How does a nanobody grip a surface where greasy side chains lie among charged ones, beside a strand whose backbone offers hydrogen bonds? That is the problem posed by this site on the toxin YoeB from the Microgenomates group.

The target sequence: MYNVLFTKKSLKGLDKLASTDIKRILLTLKSFTYPFPLKYNIRKMVGTIGFYRLRVGNIRIPFELDHDRKEIWIRKIAYRGSIY

The starting nanobody: EVQLVESGGGVVQPGGSLRLSCAASGFPVRDYVMYWYRQAAGIERELIAYIIVGDYPMYVDSVKGRFTISRDNSENTMYLQMNSLRAEDTGLYYCARAEEFNLNPRRAGDAVDHWGQGTLVTVSS

Residues are numbered sequentially along each chain, not by an antibody scheme. Every structure here is computed, and every effect comes from comparing modelled interfaces, not from measurement. Each round mutates the baseline, the best design so far.

Binder Leu103, in CDR3, pairs its backbone with target Val4 and rests against Val4, Phe6, Leu29 and Lys30. What follows from mutating Leu103 to Ile?

Prediction: The swap is predicted to be tolerated, without gain, so the baseline stays. Ile keeps these contacts and adds target Leu26, suggesting that either branched hydrocarbon fits.

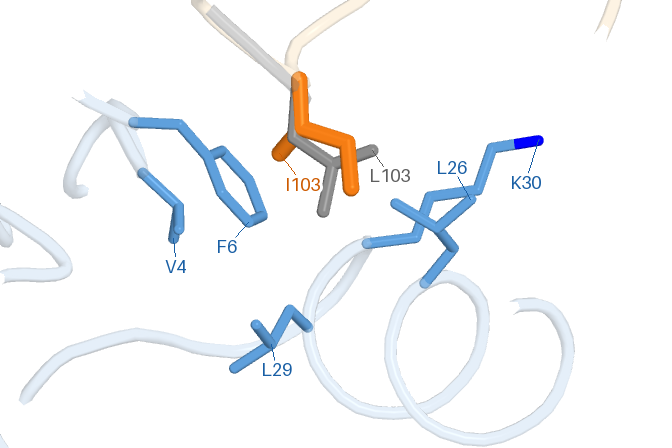
Leu103 to Ile, old side chain gray and new orange, with target Val4, Phe6, Leu26, Leu29 and Lys30 in blue. These views use one predicted model apiece and draw its polar contacts as dashes; the text goes by what most predictions agree on, which may be fewer bonds.

Binder Asn104 and Arg106 hydrogen-bond to the target backbone at Lys30 and Met1, respectively. How do Asn104 to Tyr and Arg106 to Tyr fare together?

Prediction: Predicted affinity is lower. No reliable pose emerges, so the loss of those bonds is only a possible cause.

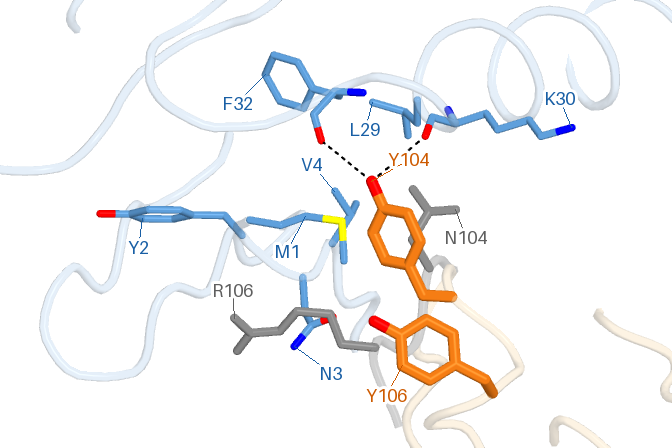
Asn104 to Tyr and Arg106 to Tyr, with target Met1, Asn3 and Lys30.

Binder Asp110 only grazes target Asn3. What if Asp110 to Gly accompanies Leu103 to Tyr, at the patch around target Val4 and Phe6?

Prediction: The pair is expected to reduce affinity. Its placement is uncertain; a hydroxyl may suit the nonpolar patch poorly, or glycine may loosen the loop.

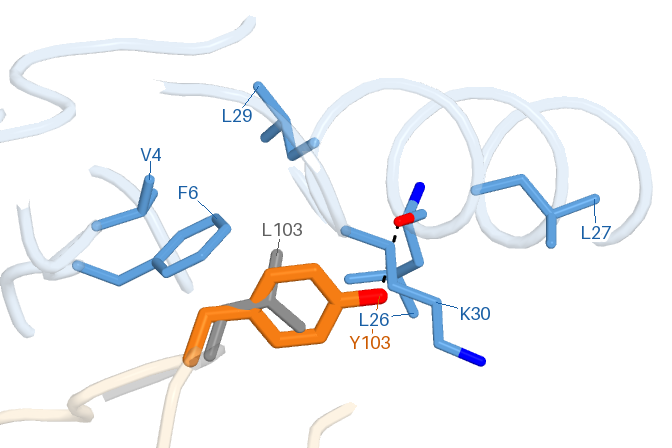
Leu103 to Tyr, with target Val4, Phe6, Leu26 and Leu29.

Leu103 to Ser and Arg106 to Ser shorten the binder side chains that meet this patch and target Met1. What is the effect?

Prediction: Affinity is predicted to fall, and the new contacts are unresolved. Small, polar serine probably covers the patch poorly, though either mutation could be responsible.

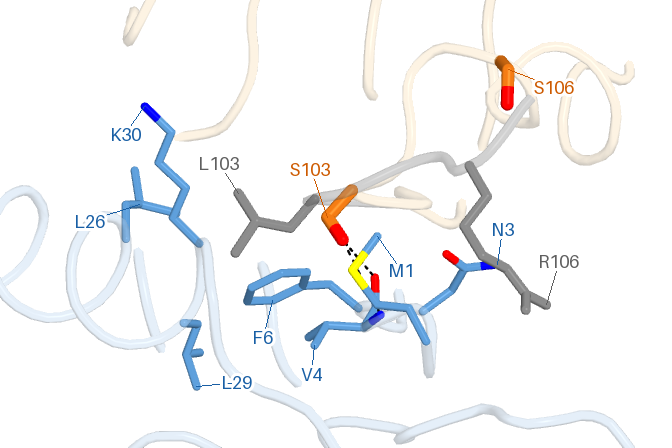
Leu103 to Ser and Arg106 to Ser, with target Met1, Val4 and Phe6.

Binder Phe101 lies against target Phe6 and Leu11 and pairs its backbone with Phe6. What about Phe101 to Val, plus Asn104 to Glu beside target Lys30?

Prediction: This is predicted to be severely damaging, with no dependable pose. Valine may cover too little of the surface the ring occupies, and the glutamate side chain cannot donate a hydrogen bond as asparagine can.

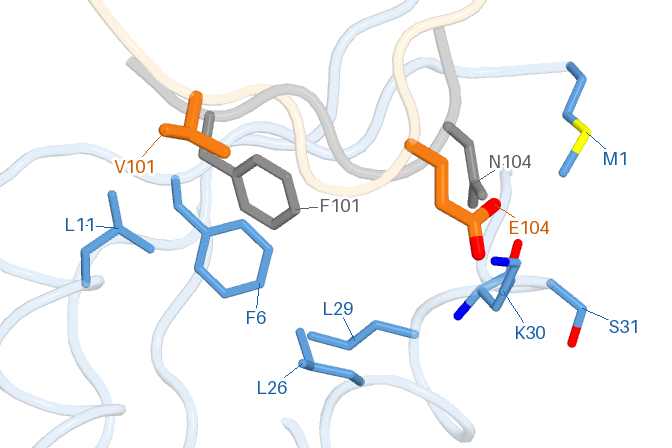
Phe101 to Val and Asn104 to Glu, overlaid on the baseline pose, with target Phe6, Leu11 and Lys30.

Binder Glu99 touches target Lys8. How does Glu99 to Ala fare with Phe101 to Leu, which keeps a hydrophobic group facing target Phe6 and Leu11?

Prediction: Predicted affinity is lower, and the geometry is uncertain. Leucine may be an imperfect substitute for a flat ring, but removing a negative charge near target Lys8 could also matter.

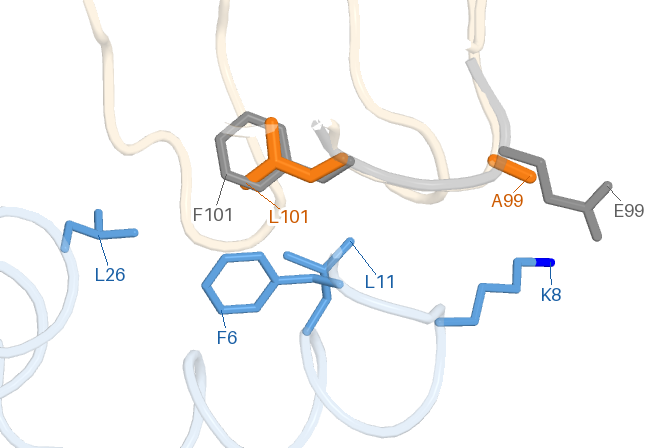
Phe101 to Leu and Glu99 to Ala, with target Phe6, Lys8 and Leu11.

Binder Val33, in CDR1, brushes target Leu11. What happens when Val33 to Ile joins Leu103 to Lys, facing target Val4, Phe6 and Leu29?

Prediction: These mutations are expected to reduce affinity sharply. Burying a charge among nonpolar groups is a plausible cost, although no trustworthy structure shows it and the larger Ile33 may contribute.

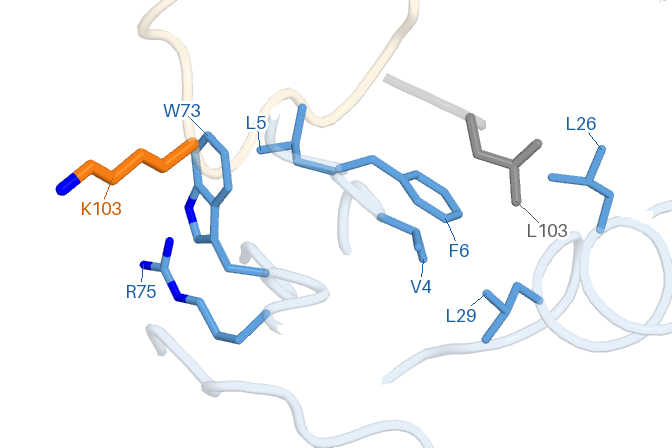
Leu103 to Lys, overlaid on the baseline pose, with target Val4, Phe6 and Leu29.

Binder Tyr56, in CDR2, leans on the target helix at Ile22, Lys23 and Leu26, while binder Pro105 scarcely meets target Asn3. What do Tyr56 to Pro and Pro105 to Val do?

Prediction: Predicted affinity is far lower, and the binder cannot be placed reliably. Proline restricts the backbone, so adding one and removing another may reshape both loops.

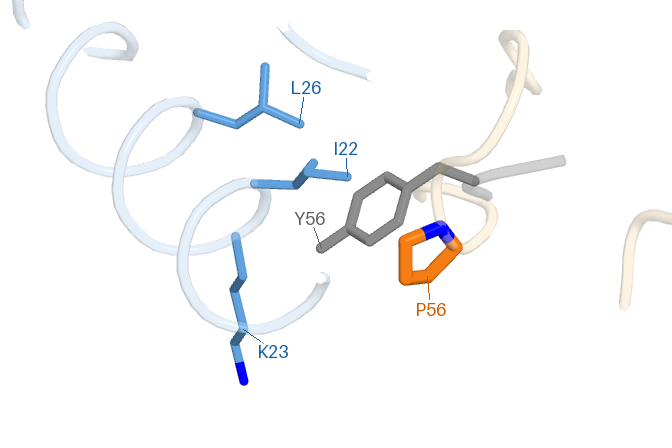
Tyr56 to Pro, overlaid on the baseline pose, with target Ile22, Lys23 and Leu26.

What does Val33 to Tyr do alone, given this binder valine's faint contact with target Leu11?

Prediction: It is predicted to be highly damaging. The faint contact does not explain this, and no clear pose is available; perhaps the ring crowds neighbouring binder loops.

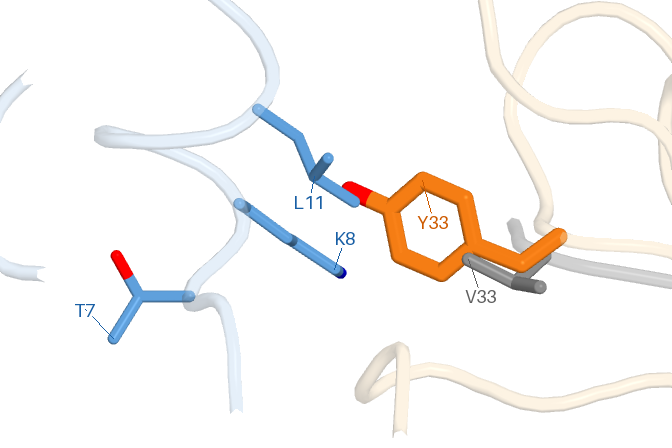
Val33 to Tyr, with target Thr7, Lys8 and Leu11.

Tyr56 to Gln and Phe101 to Lys replace the binder rings on the target's Ile22 helix and its Phe6 and Leu11 patch. How does this round go?

Prediction: Affinity is expected to drop. With the arrangement unsettled, one can only infer that polar groups serve one or both surfaces less well.

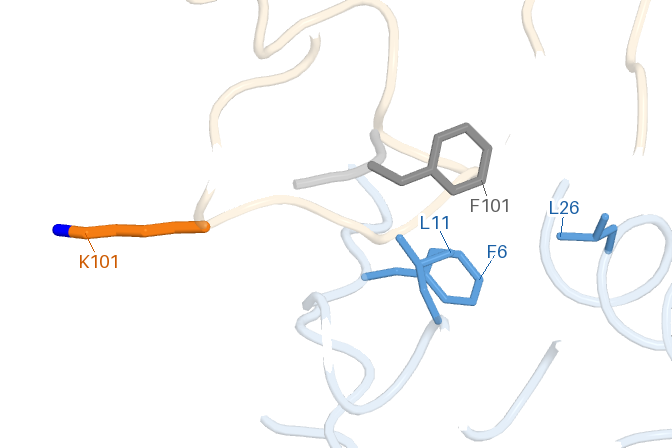
Phe101 to Lys, overlaid on the baseline pose, with target Phe6, Leu11 and Leu26.

And what of Phe101 to Thr by itself, at the binder's contact with target Phe6 and Leu11?

Prediction: Predicted affinity is much lower. The new contacts are uncertain, but this round isolates position 101: its phenyl ring probably supplies important packing, consistent with the paired mutations there.

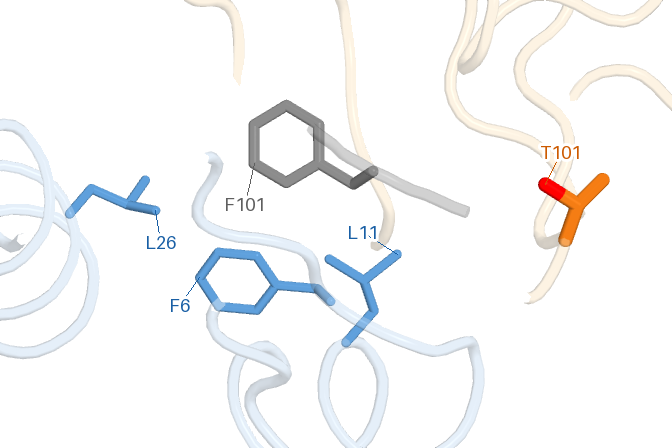
Phe101 to Thr, overlaid on the baseline pose, with target Phe6, Leu11 and Leu26.

The baseline is still the starting nanobody. What comes of Tyr56 to Met, against target Ile22, Lys23 and Leu26, with Leu103 to Trp on the target's Val4 patch?

Prediction: Predicted affinity is about unchanged, and neither mutation is kept. Met56 loses target Leu26, while Trp103 gains it, gives up Leu29 and retains the backbone pairing. Elsewhere, binder Val53 gains target Leu14, while binder Asn102 loses target Asn3 and binder Asn104 its bond to Lys30. Position 103 seems to accept bulk that is largely nonpolar.

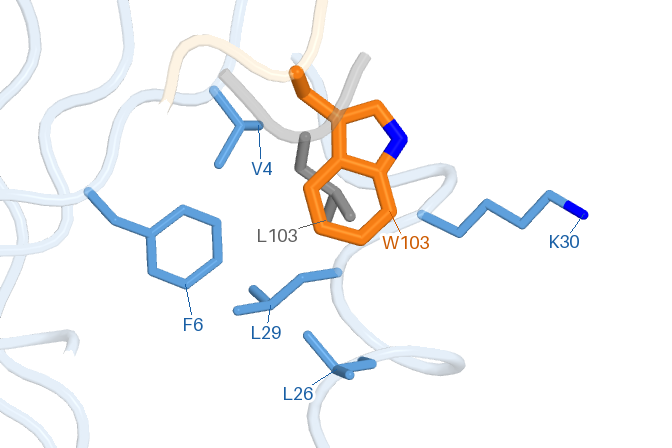
Leu103 to Trp, with target Val4, Phe6, Leu26 and Lys30.

Binder Gly54 hydrogen-bonds through its backbone to target Asp15, and binder Pro57 has no lasting target contact. What results from Gly54 to Lys with Pro57 to Thr?

Prediction: The pair is expected to enhance affinity greatly and enters the baseline. Lys54 lies along target Asp15 and Ile22 and hydrogen-bonds to the Leu17 backbone. Binder Val53 gains target Leu14, though Tyr56 and Asn102 lose their contacts with target Lys23 and Asn3. Lysine's hydrocarbon stem and charged tip plausibly suit this mixed surface, but Thr57 may also help by relaxing the loop.

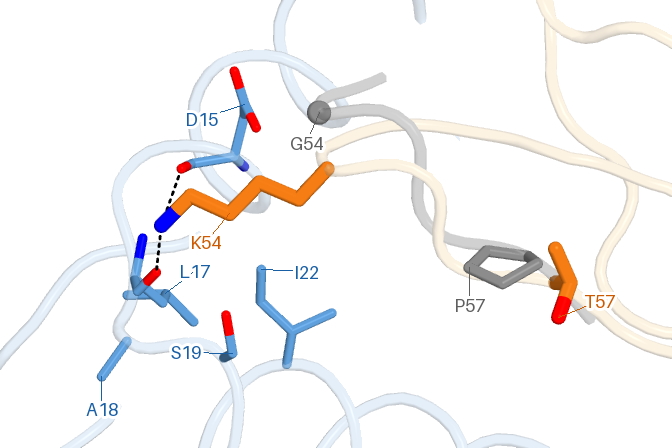
Gly54 to Lys and Pro57 to Thr, with target Asp15, Leu17 and Ile22.

In this baseline, binder Leu103 touches target Val4, Leu29 and Lys30, and binder Arg106 has no consistent target partner. What about Leu103 to Met with Arg106 to Ala?

Prediction: Predicted affinity is higher, and both mutations carry forward. Met103 keeps leucine's contacts and adds target Phe6 and Leu26. Hydrogen bonds form from the binder's Lys54 backbone to target Asp15 and from binder Asn104 to target Asn3, and Tyr56 regains target Lys23. Flexible methionine may mould itself to the patch, although its share is not isolated.

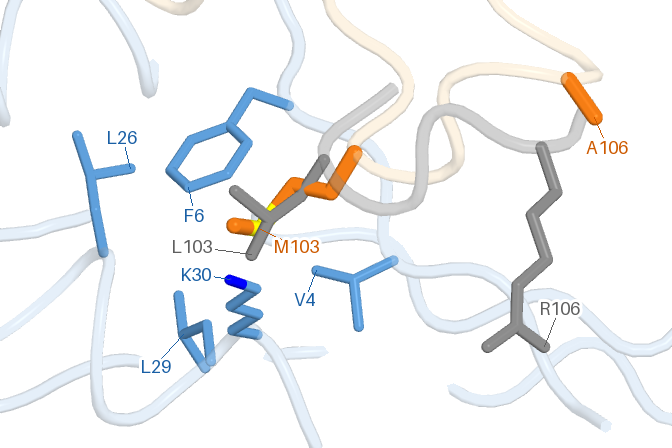
Leu103 to Met and Arg106 to Ala, with target Val4, Phe6, Leu26 and Leu29.

Binder Ala111, in CDR3, makes no persistent contact with the target. What does Ala111 to Gln do?

Prediction: It is predicted to be advantageous and joins the baseline. Gln111 reaches target Leu5, so the longer side chain probably extends the packing along the strand.

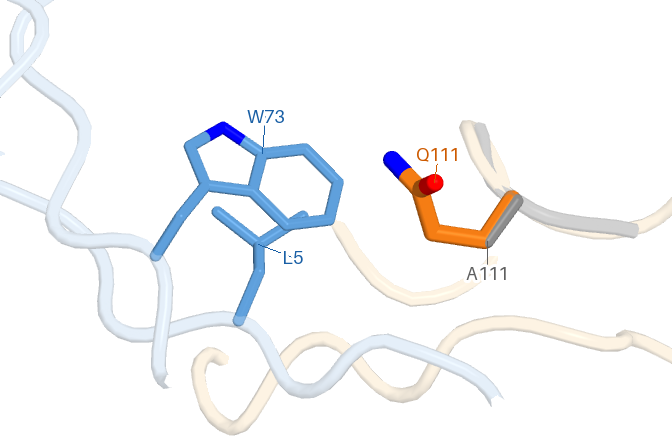
Ala111 to Gln, with target Leu5 and Trp73.

Binder Val53 sits among target Leu11, Leu14, Asp15 and Ile22. How does Val53 to Trp fare?

Prediction: It is expected to reduce affinity. Trp53 keeps target Leu11 but trades the others for Lys8 and Lys12, and binder Lys54 loses its backbone bond to Asp15. The ring seems too large for valine's niche.

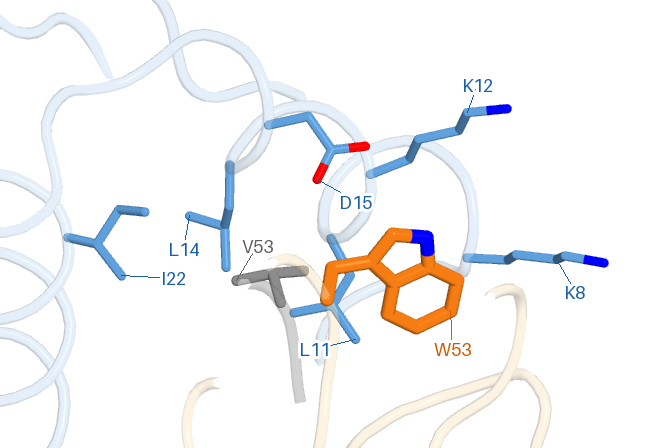
Val53 to Trp, with target Lys8, Leu11, Lys12 and Asp15.

Binder Glu100 rests on target Trp73. What happens when Glu100 to Gln removes its charge?

Prediction: Predicted affinity holds about level, and the baseline stays. Gln100 also rests on Trp73, suggesting that this contact does not need the charge.

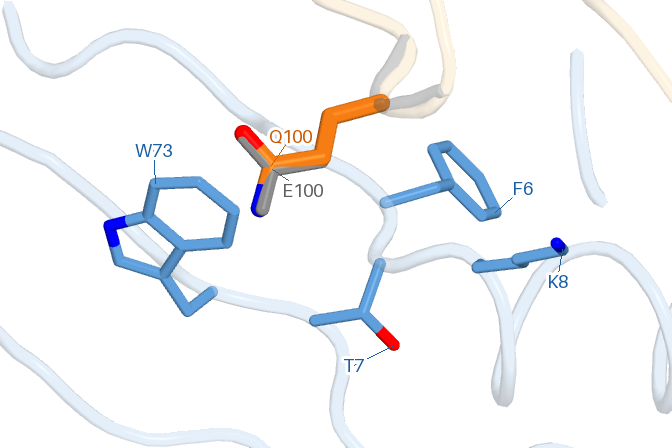
Glu100 to Gln, with target Thr7, Lys8 and Trp73.

What if Val53 to Lys, in the niche by target Leu14 and Ile22, is combined with Glu100 to Tyr at target Trp73?

Prediction: Predicted affinity is far lower. Lys53 touches target Leu11 and forms a salt bridge with Asp15, while Tyr100 meets target Thr7 and Trp73. However, position 53 loses Leu14 and Ile22, and binder Lys54 loses its backbone bond to Asp15. The salt bridge may not repay these losses, though tyrosine could share the blame.

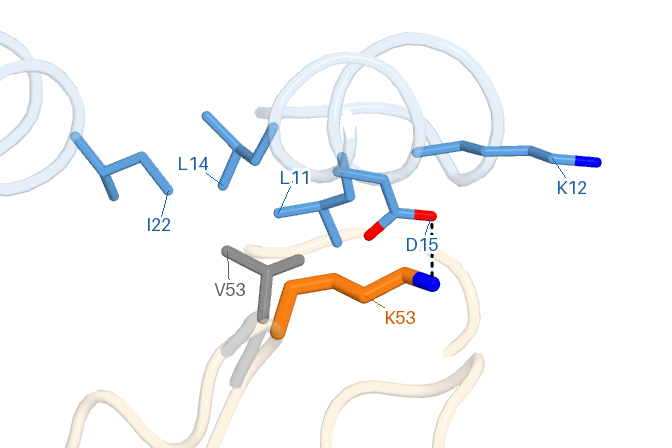
Val53 to Lys, with target Leu11, Leu14, Asp15 and Ile22.

The best design overall carries Gly54 to Lys, Pro57 to Thr, Leu103 to Met, Arg106 to Ala and Ala111 to Gln. Its predicted affinity is far higher than the starting nanobody's, and its interface is modelled with confidence.

Its sequence: EVQLVESGGGVVQPGGSLRLSCAASGFPVRDYVMYWYRQAAGIERELIAYIIVKDYTMYVDSVKGRFTISRDNSENTMYLQMNSLRAEDTGLYYCARAEEFNMNPARAGDQVDHWGQGTLVTVSS

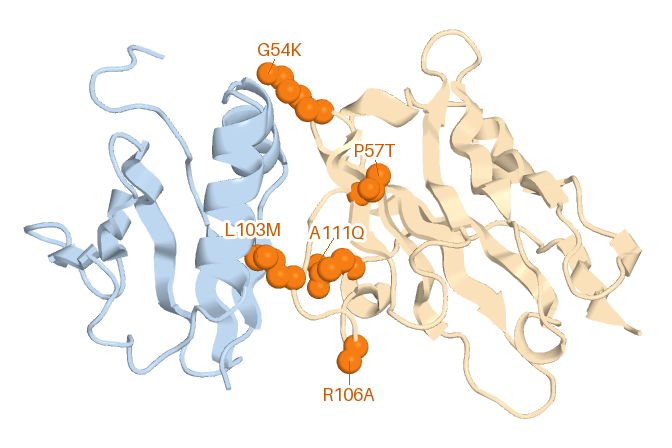
The whole final complex, target pale blue and binder pale orange, with side chains that differ from the start as orange spheres.

Against this target, the predictions favor a CDR3 that pairs its backbone with target Val4 and Phe6 and covers the adjoining hydrophobic surface, using Phe at binder position 101 and a sizeable nonpolar residue such as Met at 103. In CDR2 they favor compact Val53, Lys54 (tested only with Thr57) beside target Asp15, and a side chain such as Tyr56 lying on the helix. At the edges, binder Gln111 covers target Leu5, binder Asn104 bonds to target Asn3, and either Glu or Gln at 100 serves against target Trp73.

They disfavor Tyr at binder position 33, Trp at 53 and loss of the ring at 101. Paired mutations also caution, less directly, against Ser, Lys or Tyr at 103, Pro at 56 and Lys at 53.